Supplementary Note: Sequential Substitutions in a Nanobody Modelled Against a CbrC Family Protein

The target is a CbrC family protein from Pseudomonadota; the sequence shown may be one domain of it. The binder is a nanobody of 113 residues. Both chains are numbered sequentially from the first residue shown, so binder positions do not follow an antibody numbering scheme.

Target sequence: MDFPLFTYHPNPLATGAVVASDASCQCCGKARGFICIAGMYCVENIDAICPWCVADGSAADKFNGHFVDDYPLLEAGLDIAIVKEVAERTPGYISWQQEVWQSHCNDACEFHGDAELAELQALQGESLEEFLSEYMLDRDFWQKILSGYQKGGDLAIYKFQCRHCHKVIFTMDCN

Starting binder sequence: DVQLQASGGGSVQAGGSLRLSCVASQNISGIRNAGWYRQVPGSQRERVALIMGTIAFYAGSVEGRFTISRDNAKNSIYLQMNNLKPEDSAVYYCRAKGRDDYWGQGTQVTVSS

In silico complex, binder last:
Amino acid sequence: MDFPLFTYHPNPLATGAVVASDASCQCCGKARGFICIAGMYCVENIDAICPWCVADGSAADKFNGHFVDDYPLLEAGLDIAIVKEVAERTPGYISWQQEVWQSHCNDACEFHGDAELAELQALQGESLEEFLSEYMLDRDFWQKILSGYQKGGDLAIYKFQCRHCHKVIFTMDCN
Amino acid sequence: DVQLQASGGGSVQAGGSLRLSCVASQNISGIRNAGWYRQVPGSQRERVALIMGTIAFYAGSVEGRFTISRDNAKNSIYLQMNNLKPEDSAVYYCRAKGRDDYWGQGTQVTVSS
Repeated sequence: MDFPLFTYHPNPLATGAVVASDASCQCCGKARGFICIAGMYCVENIDAICPWCVADGSAADKFNGHFVDDYPLLEAGLDIAIVKEVAERTPGYISWQQEVWQSHCNDACEFHGDAELAELQALQGESLEEFLSEYMLDRDFWQKILSGYQKGGDLAIYKFQCRHCHKVIFTMDCN
Repeated sequence: DVQLQASGGGSVQAGGSLRLSCVASQNISGIRNAGWYRQVPGSQRERVALIMGTIAFYAGSVEGRFTISRDNAKNSIYLQMNNLKPEDSAVYYCRAKGRDDYWGQGTQVTVSS
């Protein structure tokens, strides 16, 4: 069975949101070799849903829940169909304090996981200034962040990309 | 609407200490970053300290002497200022930014030699 395609999370294996596992899916009961590691926002303790049951919406329906916090997308005024696709049919990601799914060009962005250090070091011009302003940083504070940056560290930087203009948007979350 | 109330300023001799407080009028959902800034008349406002989660950053001029902290249960941001110098005299402003950007009204710090 082909691995599901996720419009808003194109490579969930590379981001680590989906991992190889022998576990049975809590939605369909099948062990298809992969599990989404971010749990559901629902009443039950659900932490082992296969990517197929995420993609077809059956897990969100069965447990009356979602995988992604939809508030940032609702606040951005996006079409409810887009918000539901992200929240109910897309693997989520684990964040320290707050996941904030990004939007641009009247659509949700693609999630691409933790930023690579090289991408952050290459950030310049208006894109860098927008990021620094959003997080109340100056160049000195940014250099301190870069010197200590590691994927999975206490300071996380996530990469999003607009589906239409391909603008890269970085977000920051701290432990 | 959220309002930030800064307090704790005053007059102190060089080498002294002050603790600034900034209290939000209500719970701040989505606040990611908080900070302290200062301004002397005729100069641009400068960043003094920033706190993000448990991680703090400081301007070089105050590093080692100032400590920023945050108490989310009290909706409060603090700045402990030790070993104060006359050049620390300014109006100090707190800021909290998440989806929205809020500023306090300022509190005057005056350090005499």

All structures here are modelled, and every change in binding is a prediction rather than a measurement; whether any of these designs binds in reality is unknown.

The site on the target combines a helical stretch (S133, E134, Y135), the loop that follows it (M136, L137, D138) and a further helix carrying F141, K144 and I145. Beside these lie strand residues L155, M172, D173 and C174, the terminal loop residue N175, and, further out, E75 on another helix. The surface is therefore largely nonpolar at its middle, with charged residues around it. In the starting design, binder CDR2 covers much of the nonpolar part: L50 contacts M136, L137 and F141, M52 and I55 reach the strands, and F57 lies against F141, K144 and I145. CDR1 supplies R32 and N33 near E134, Y135 and M136. CDR3 supplies K97, facing E134, and R99, facing E75. Framework residues R47 and E63 add polar contacts to the M136 backbone and to K144. Each mutant below is compared with the parent, the best design at that point.

1. The first mutant combines L50D+F57Y, both in CDR2. In the parent, L50 rests on target M136, L137 and F141, while F57 covers F141, K144 and I145. Predicted change in binding for L50D+F57Y: a large decrease. The parent is retained. The model does not settle on a placement for either new side chain, so no replacement contacts can be read. A likely contributor is the negative charge of D50 facing a nonpolar patch, but the pair does not separate the two effects.

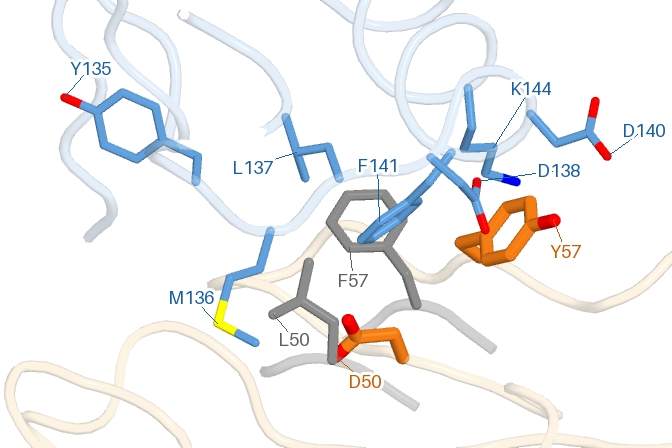
Close-up of L50D+F57Y, with the old side chains in gray, the new ones in orange and target residues including Y135, M136, L137, F141 and K144 in blue. Dashes in these pictures mark polar contacts in a single prediction; some don't hold up in repeat predictions, and the text doesn't count them.

2. The R99S substitution is in CDR3, where R99 forms a salt bridge with target E75. The R99S mutant is predicted to keep about the same affinity as the parent, which is retained. S99 makes no lasting contact with the target, and M52 also loses its contact with L137. The salt bridge probably adds little net affinity here, as can happen when charged groups are already well solvated by water.

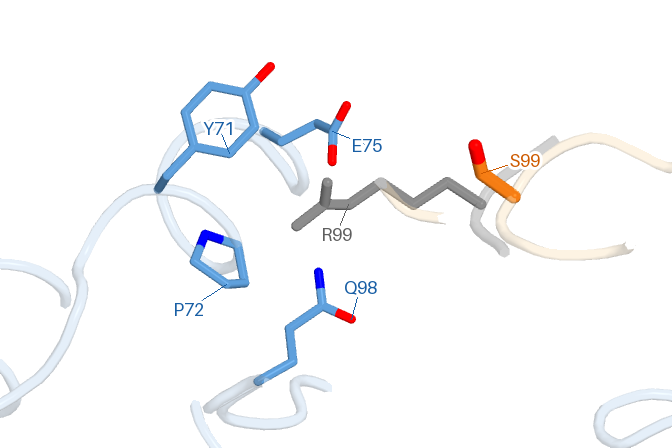
Close-up of R99S with target residues Y71, P72, E75 and Q98.

3. The F57L substitution returns to CDR2, where F57 lies against target F141, K144 and I145. Binding call for F57L, as computed: improved relative to the parent. The mutant becomes the new parent. L57 touches the same three residues, so the contact pattern does not explain the gain. It shows only that a branched aliphatic side chain can replace the aromatic ring at this nonpolar spot.

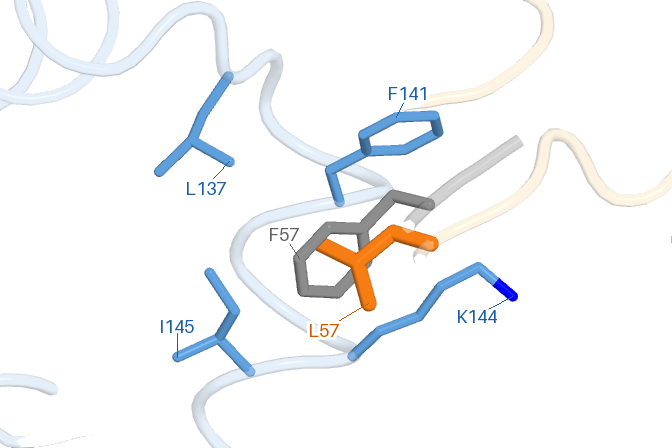
Close-up of F57L with target residues L137, F141, K144 and I145.

4. The next mutant combines N33V+L50F. N33, in CDR1, hydrogen-bonds to the backbone of target Y135 and contacts M136; L50 touches M136, L137 and F141. The modelled effect of N33V+L50F on binding, judged against the parent, is an improvement. Both substitutions are carried forward. V33 now contacts Y135 and M136 without the hydrogen bond, F50 keeps L137 and F141, and M52 gains Y135. Greater nonpolar character against a nonpolar surface plausibly helps, though the shares of the two substitutions are unknown.

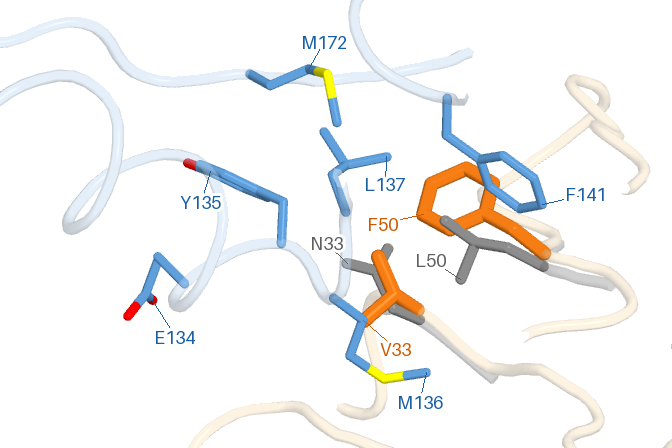
Close-up of N33V+L50F with target residues E134, Y135, M136, L137, F141 and M172.

5. The G53Q+K97Q mutant changes CDR2 and CDR3 together. G53 lies at the edge of contact with target Q97, C174 and N175, whereas binder K97 touches E134 and M136. Predicted change in binding for G53Q+K97Q: a large decrease. The parent is retained. Q53 gains firmer contact with target Q97 and C174, while Q97 of the binder keeps M136 but loses E134. Removing a positive charge near an acidic residue may contribute, but the larger side chain at position 53 could matter as well.

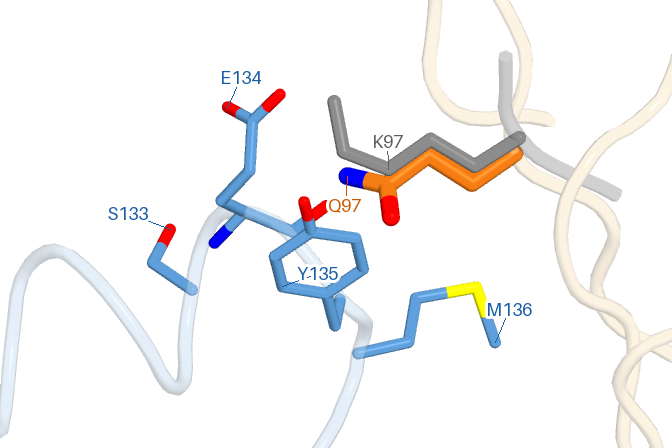
Close-up of K97Q with target residues S133, E134, Y135 and M136.

6. The A59V substitution lies late in CDR2, where A59 only grazes target F141. The A59V mutant is predicted to keep about the same affinity as the parent, which is retained. V59 makes fuller contact with F141. The added nonpolar surface is small, which may be why it brings no clear gain.

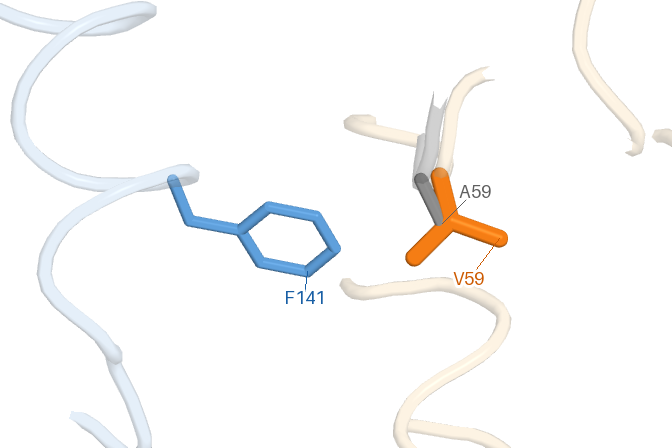
Close-up of A59V with target residue F141.

7. The T54S substitution alters a CDR2 residue that meets target N175 in three ways: a hydrogen bond between the two backbones, another from the T54 side chain to the N175 backbone, and side-chain contact. Binding call for T54S, as computed: about unchanged relative to the parent. The parent is retained. S54 preserves both hydrogen bonds but loses the side-chain contact, and R47 loses its hydrogen bond to the M136 backbone. The hydroxyl shared by threonine and serine probably accounts for much of the tolerance.

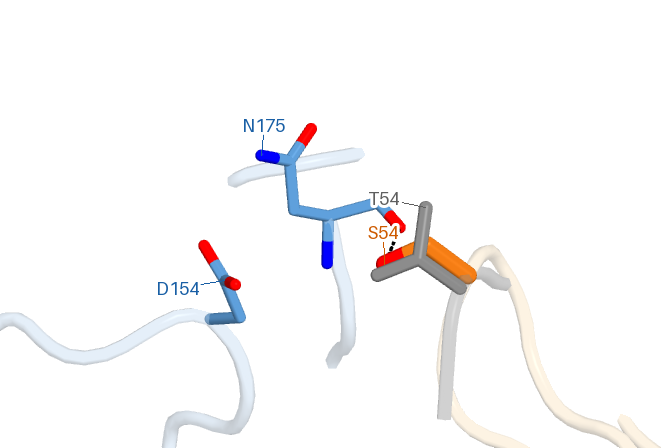
Close-up of T54S with target residues D154 and N175.

8. The F50W+I55L mutant changes two CDR2 positions. F50 contacts target L137 and F141; I55 contacts L155 and C174. The modelled effect of F50W+I55L on binding, judged against the parent, is an improvement. Both substitutions are carried forward. W50 touches M136, L137, F141, I145 and M172 and hydrogen-bonds to the backbones of Y135 and M136. L55 keeps L155 but not C174, which M52 also loses. Tryptophan's combination of a large nonpolar surface and a polar ring nitrogen plausibly suits this site, although the contribution of I55L is not isolated.

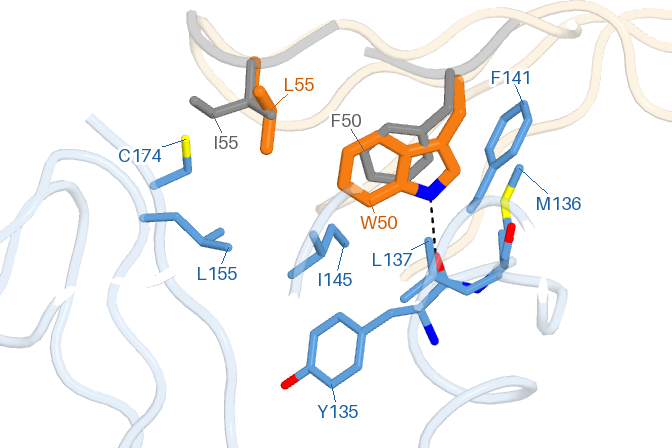
Close-up of F50W+I55L with target residues Y135, M136, L137, F141, I145, L155 and C174.

9. The W50K+A59Y mutant replaces W50, with its broad nonpolar contacts and two backbone hydrogen bonds, and A59, which sits at the margin of F141. Predicted change in binding for W50K+A59Y: a large decrease. The parent is retained. Neither new side chain is placed reliably, so its contacts remain unknown. A positive charge at position 50 probably suits the nonpolar patch poorly, but the bulk of Y59 may also contribute.

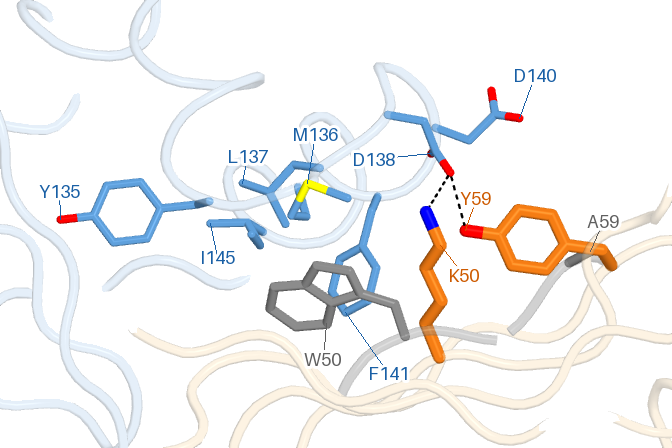
Close-up of W50K+A59Y with target residues including Y135, M136, L137, F141 and I145.

10. The M52F+L55K mutant changes two CDR2 residues near the target's strands. M52 contacts Y135, M172 and D173; L55 contacts L155. The M52F+L55K mutant is predicted to keep about the same affinity as the parent, which is retained. F52 holds all three contacts and adds C174, while K55 still touches L155. The long hydrocarbon part of lysine may allow it to stand in for leucine here.

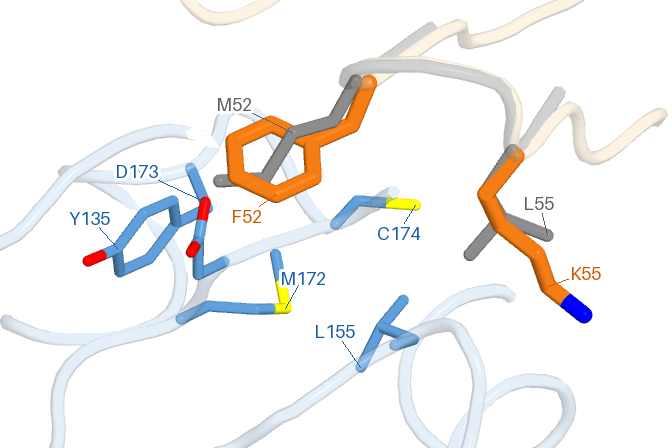
Close-up of M52F+L55K with target residues Y135, L155, M172, D173 and C174.

11. The M52F substitution is now made alone, with M52 again contacting target Y135, M172 and D173. Binding call for M52F, as computed: about unchanged relative to the parent. The parent is retained. F52 keeps those contacts and adds L155 and C174. Methionine and phenylalanine are both large and nonpolar, which probably makes them interchangeable here; the extra contacts bring no visible benefit.

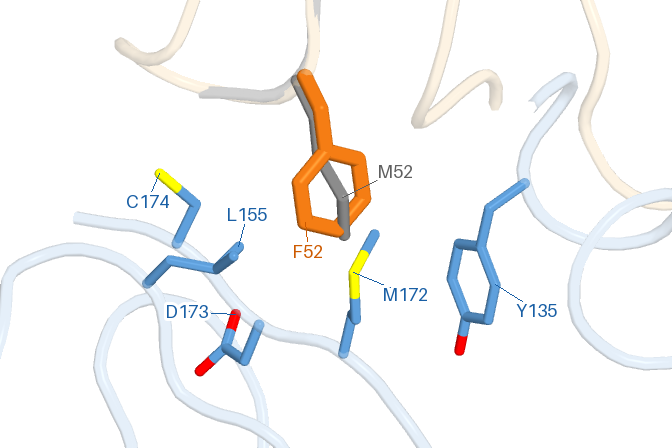
Close-up of M52F with target residues Y135, L155, M172, D173 and C174.

12. The W50L+L55I mutant alters W50, with its five side-chain contacts and two backbone hydrogen bonds, and L55, which touches L155. The modelled effect of W50L+L55I on binding, judged against the parent, is a reduction. The parent is retained. L50 touches only M136 and F141, while I55 reaches D154, L155 and C174. Contacts elsewhere are rearranged, with M52 losing Y135 and L57 losing K144. The smaller side chain at position 50, unable to hydrogen-bond, is the likelier cause, but this pair alone does not prove it.

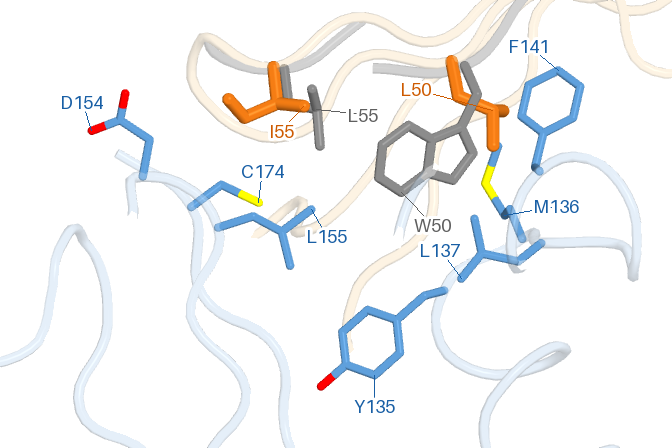
Close-up of W50L+L55I with target residues Y135, M136, L137, F141, D154, L155 and C174.

13. The A96D substitution is in CDR3, where A96 makes only marginal contact with target M136. Predicted change in binding for A96D: about none. The parent is retained. D96 has no lasting contact with the target. Neighboring K97 gains a salt bridge and a backbone hydrogen bond with E134, and M52 gains C174. Position 96 probably matters little because its side chain contributes so little contact in either form.

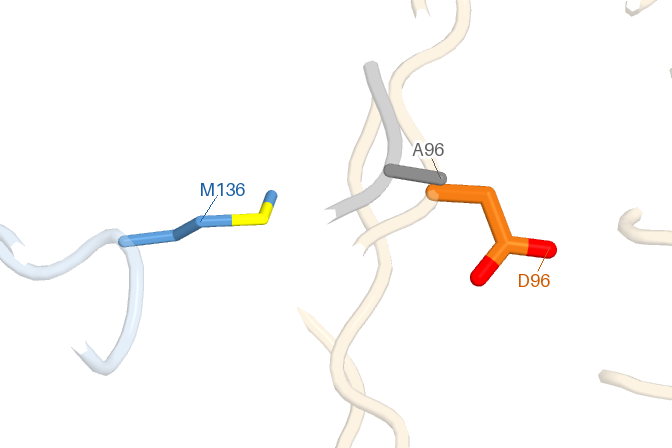
Close-up of A96D with target residue M136.

14. The W50Y substitution tests position 50 alone, where W50 contacts M136, L137, F141, I145 and M172 and hydrogen-bonds to the backbones of Y135 and M136. The W50Y mutant is predicted to keep about the same affinity as the parent, which is retained. Y50 holds M136, L137 and F141 and the hydrogen bond to the Y135 backbone. M52 gains C174 and L55 gains I145. Tyrosine, like tryptophan, is aromatic with a polar group, which may explain why the smaller ring suffices.

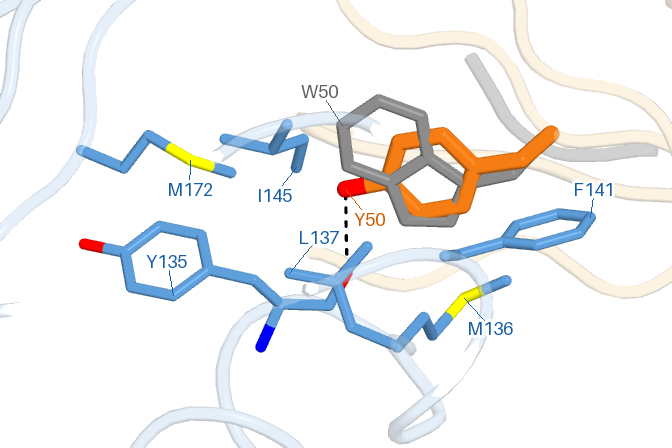
Close-up of W50Y with target residues Y135, M136, L137, F141, I145 and M172.

15. The W50L+T54S mutant pairs the same W50 with T54, which hydrogen-bonds to N175 and touches its side chain. Binding call for W50L+T54S, as computed: weakened relative to the parent. The parent is retained. L50 keeps M136, L137 and F141 but loses both hydrogen bonds; S54 keeps its two with N175. Because T54S alone is about neutral in an earlier parent, the loss more likely comes from W50L, through its lack of a polar group and its smaller size.

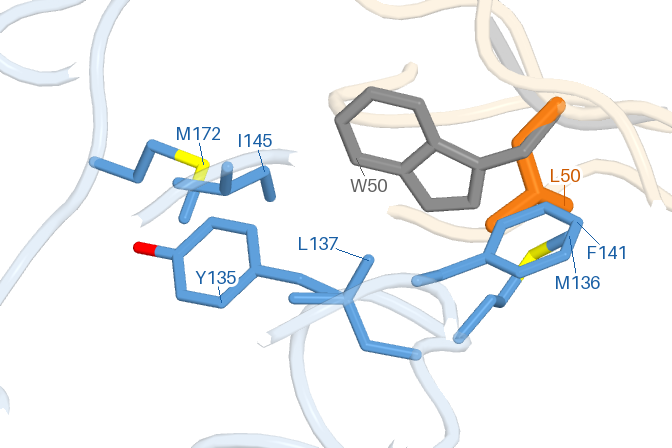
Close-up of W50L with target residues Y135, M136, L137, F141, I145 and M172.

16. The R32F+Y58F mutant changes CDR1 and CDR2. R32 hydrogen-bonds to target Y135, while Y58 lies at the fringe of F141 and K144. The modelled effect of R32F+Y58F on binding, judged against the parent, is about neutral. The parent is retained. F32 contacts Q98 and Y135, F58 remains at the fringe, and K97 gains a salt bridge with E134. Aromatic contact with Y135 may compensate for the lost hydrogen bond.

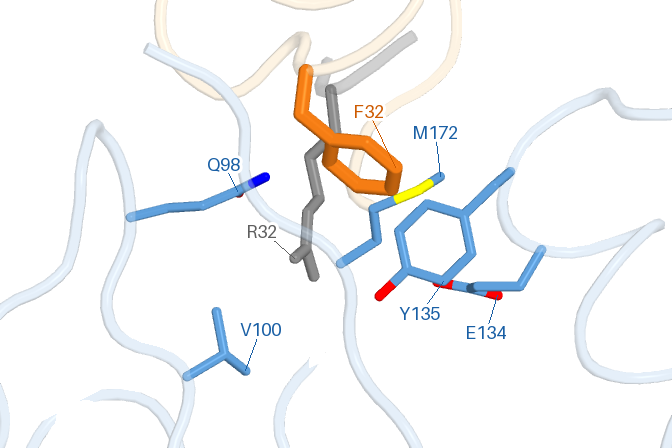
Close-up of R32F with target residues Q98, V100, E134, Y135 and M172.

17. The L57K+Y58R mutant changes neighboring CDR2 residues: L57 covers F141, K144 and I145, and Y58 only skirts F141 and K144. Predicted change in binding for L57K+Y58R: a large decrease. The parent is retained. The model gives neither new side chain a dependable position. Two added positive charges near target K144 are likely to be unfavorable, though their separate effects are unresolved.

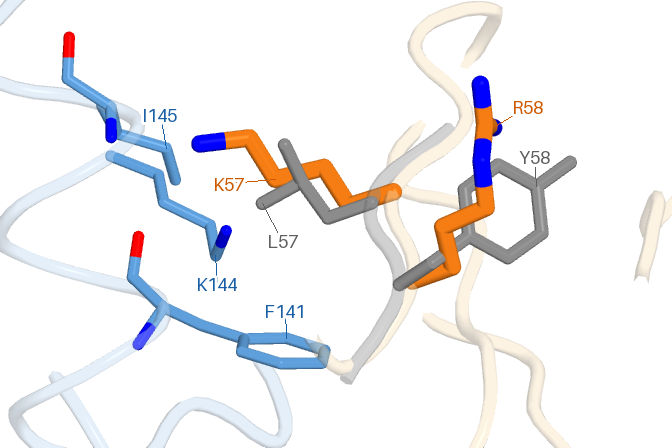
Close-up of L57K+Y58R, laid onto the earlier design's pose, with target residues F141, K144 and I145.

18. The A34V+R95F mutant changes CDR1 and CDR3 near target M136, which A34 meets only lightly and R95 contacts more fully. The A34V+R95F mutant is predicted to lose affinity for the target. The parent is retained. F95 still touches M136, but V34 has no lasting contact, and V33 and W50 both lose M136. The added bulk may disturb these neighbors; which substitution is responsible remains open.

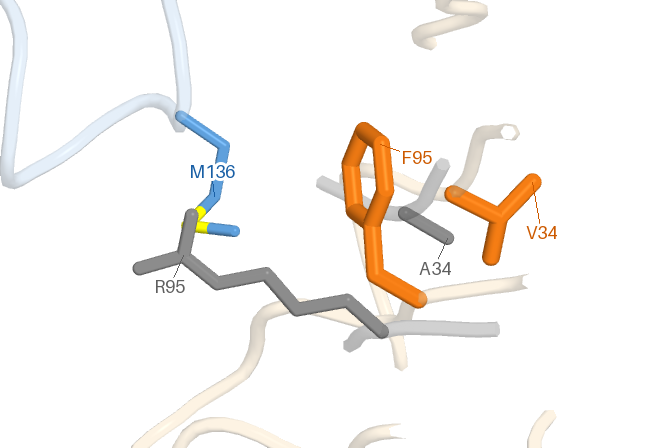
Close-up of A34V+R95F with target residue M136.

The best design overall is therefore the mutant from paragraph 8, which carries N33V+L50W+I55L+F57L relative to the start. Its predicted binding is far better than that of the starting design, and its interface is modelled with confidence.

Final binder sequence: DVQLQASGGGSVQAGGSLRLSCVASQNISGIRVAGWYRQVPGSQRERVAWIMGTLALYAGSVEGRFTISRDNAKNSIYLQMNNLKPEDSAVYYCRAKGRDDYWGQGTQVTVSS

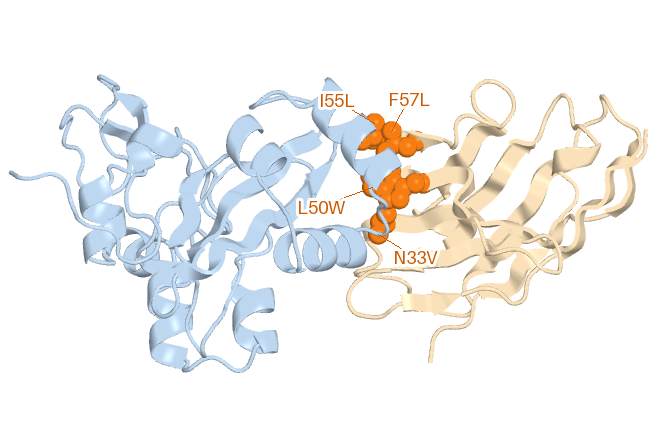
The whole final complex, with the target in pale blue, the binder in pale orange and the side chains that differ from the start as orange spheres.

What this target wants from a binder, according to the predictions, is a nonpolar CDR2 with polar contacts at selected points. Position 50 is central. It favors a large aromatic side chain that can also hydrogen-bond to the Y135 backbone: tryptophan and tyrosine score alike, while leucine is weaker in both pairs that contain it. Aspartate and lysine there appear only in pairs with large predicted losses, so charge is best avoided. Position 57 favors leucine over phenylalanine against F141, K144 and I145; lysine is a poor prospect, though it was tried only alongside Y58R.

Position 52 accepts methionine or phenylalanine. Position 55 appears tolerant, since lysine is accepted alongside M52F, but the benefit of leucine over isoleucine is never isolated. Position 54 needs a small hydroxyl side chain to hold N175, and threonine and serine both serve. Valine at position 33 suits Y135 and M136, although its gain came together with L50F.

Around this core, K97 is worth keeping opposite E134, with the caution that its replacement was tested only with G53Q. The R99 salt bridge to E75 appears dispensable, and positions 59 and 96 tolerate A59V and A96D without clear benefit. Arginine or phenylalanine can meet Y135 from position 32. Added bulk at 34 together with loss of R95 is unfavorable, for reasons not yet separated. R47 and E63, which pair with D138 and K144 in the final model, were never varied, so keeping them is prudent rather than proven.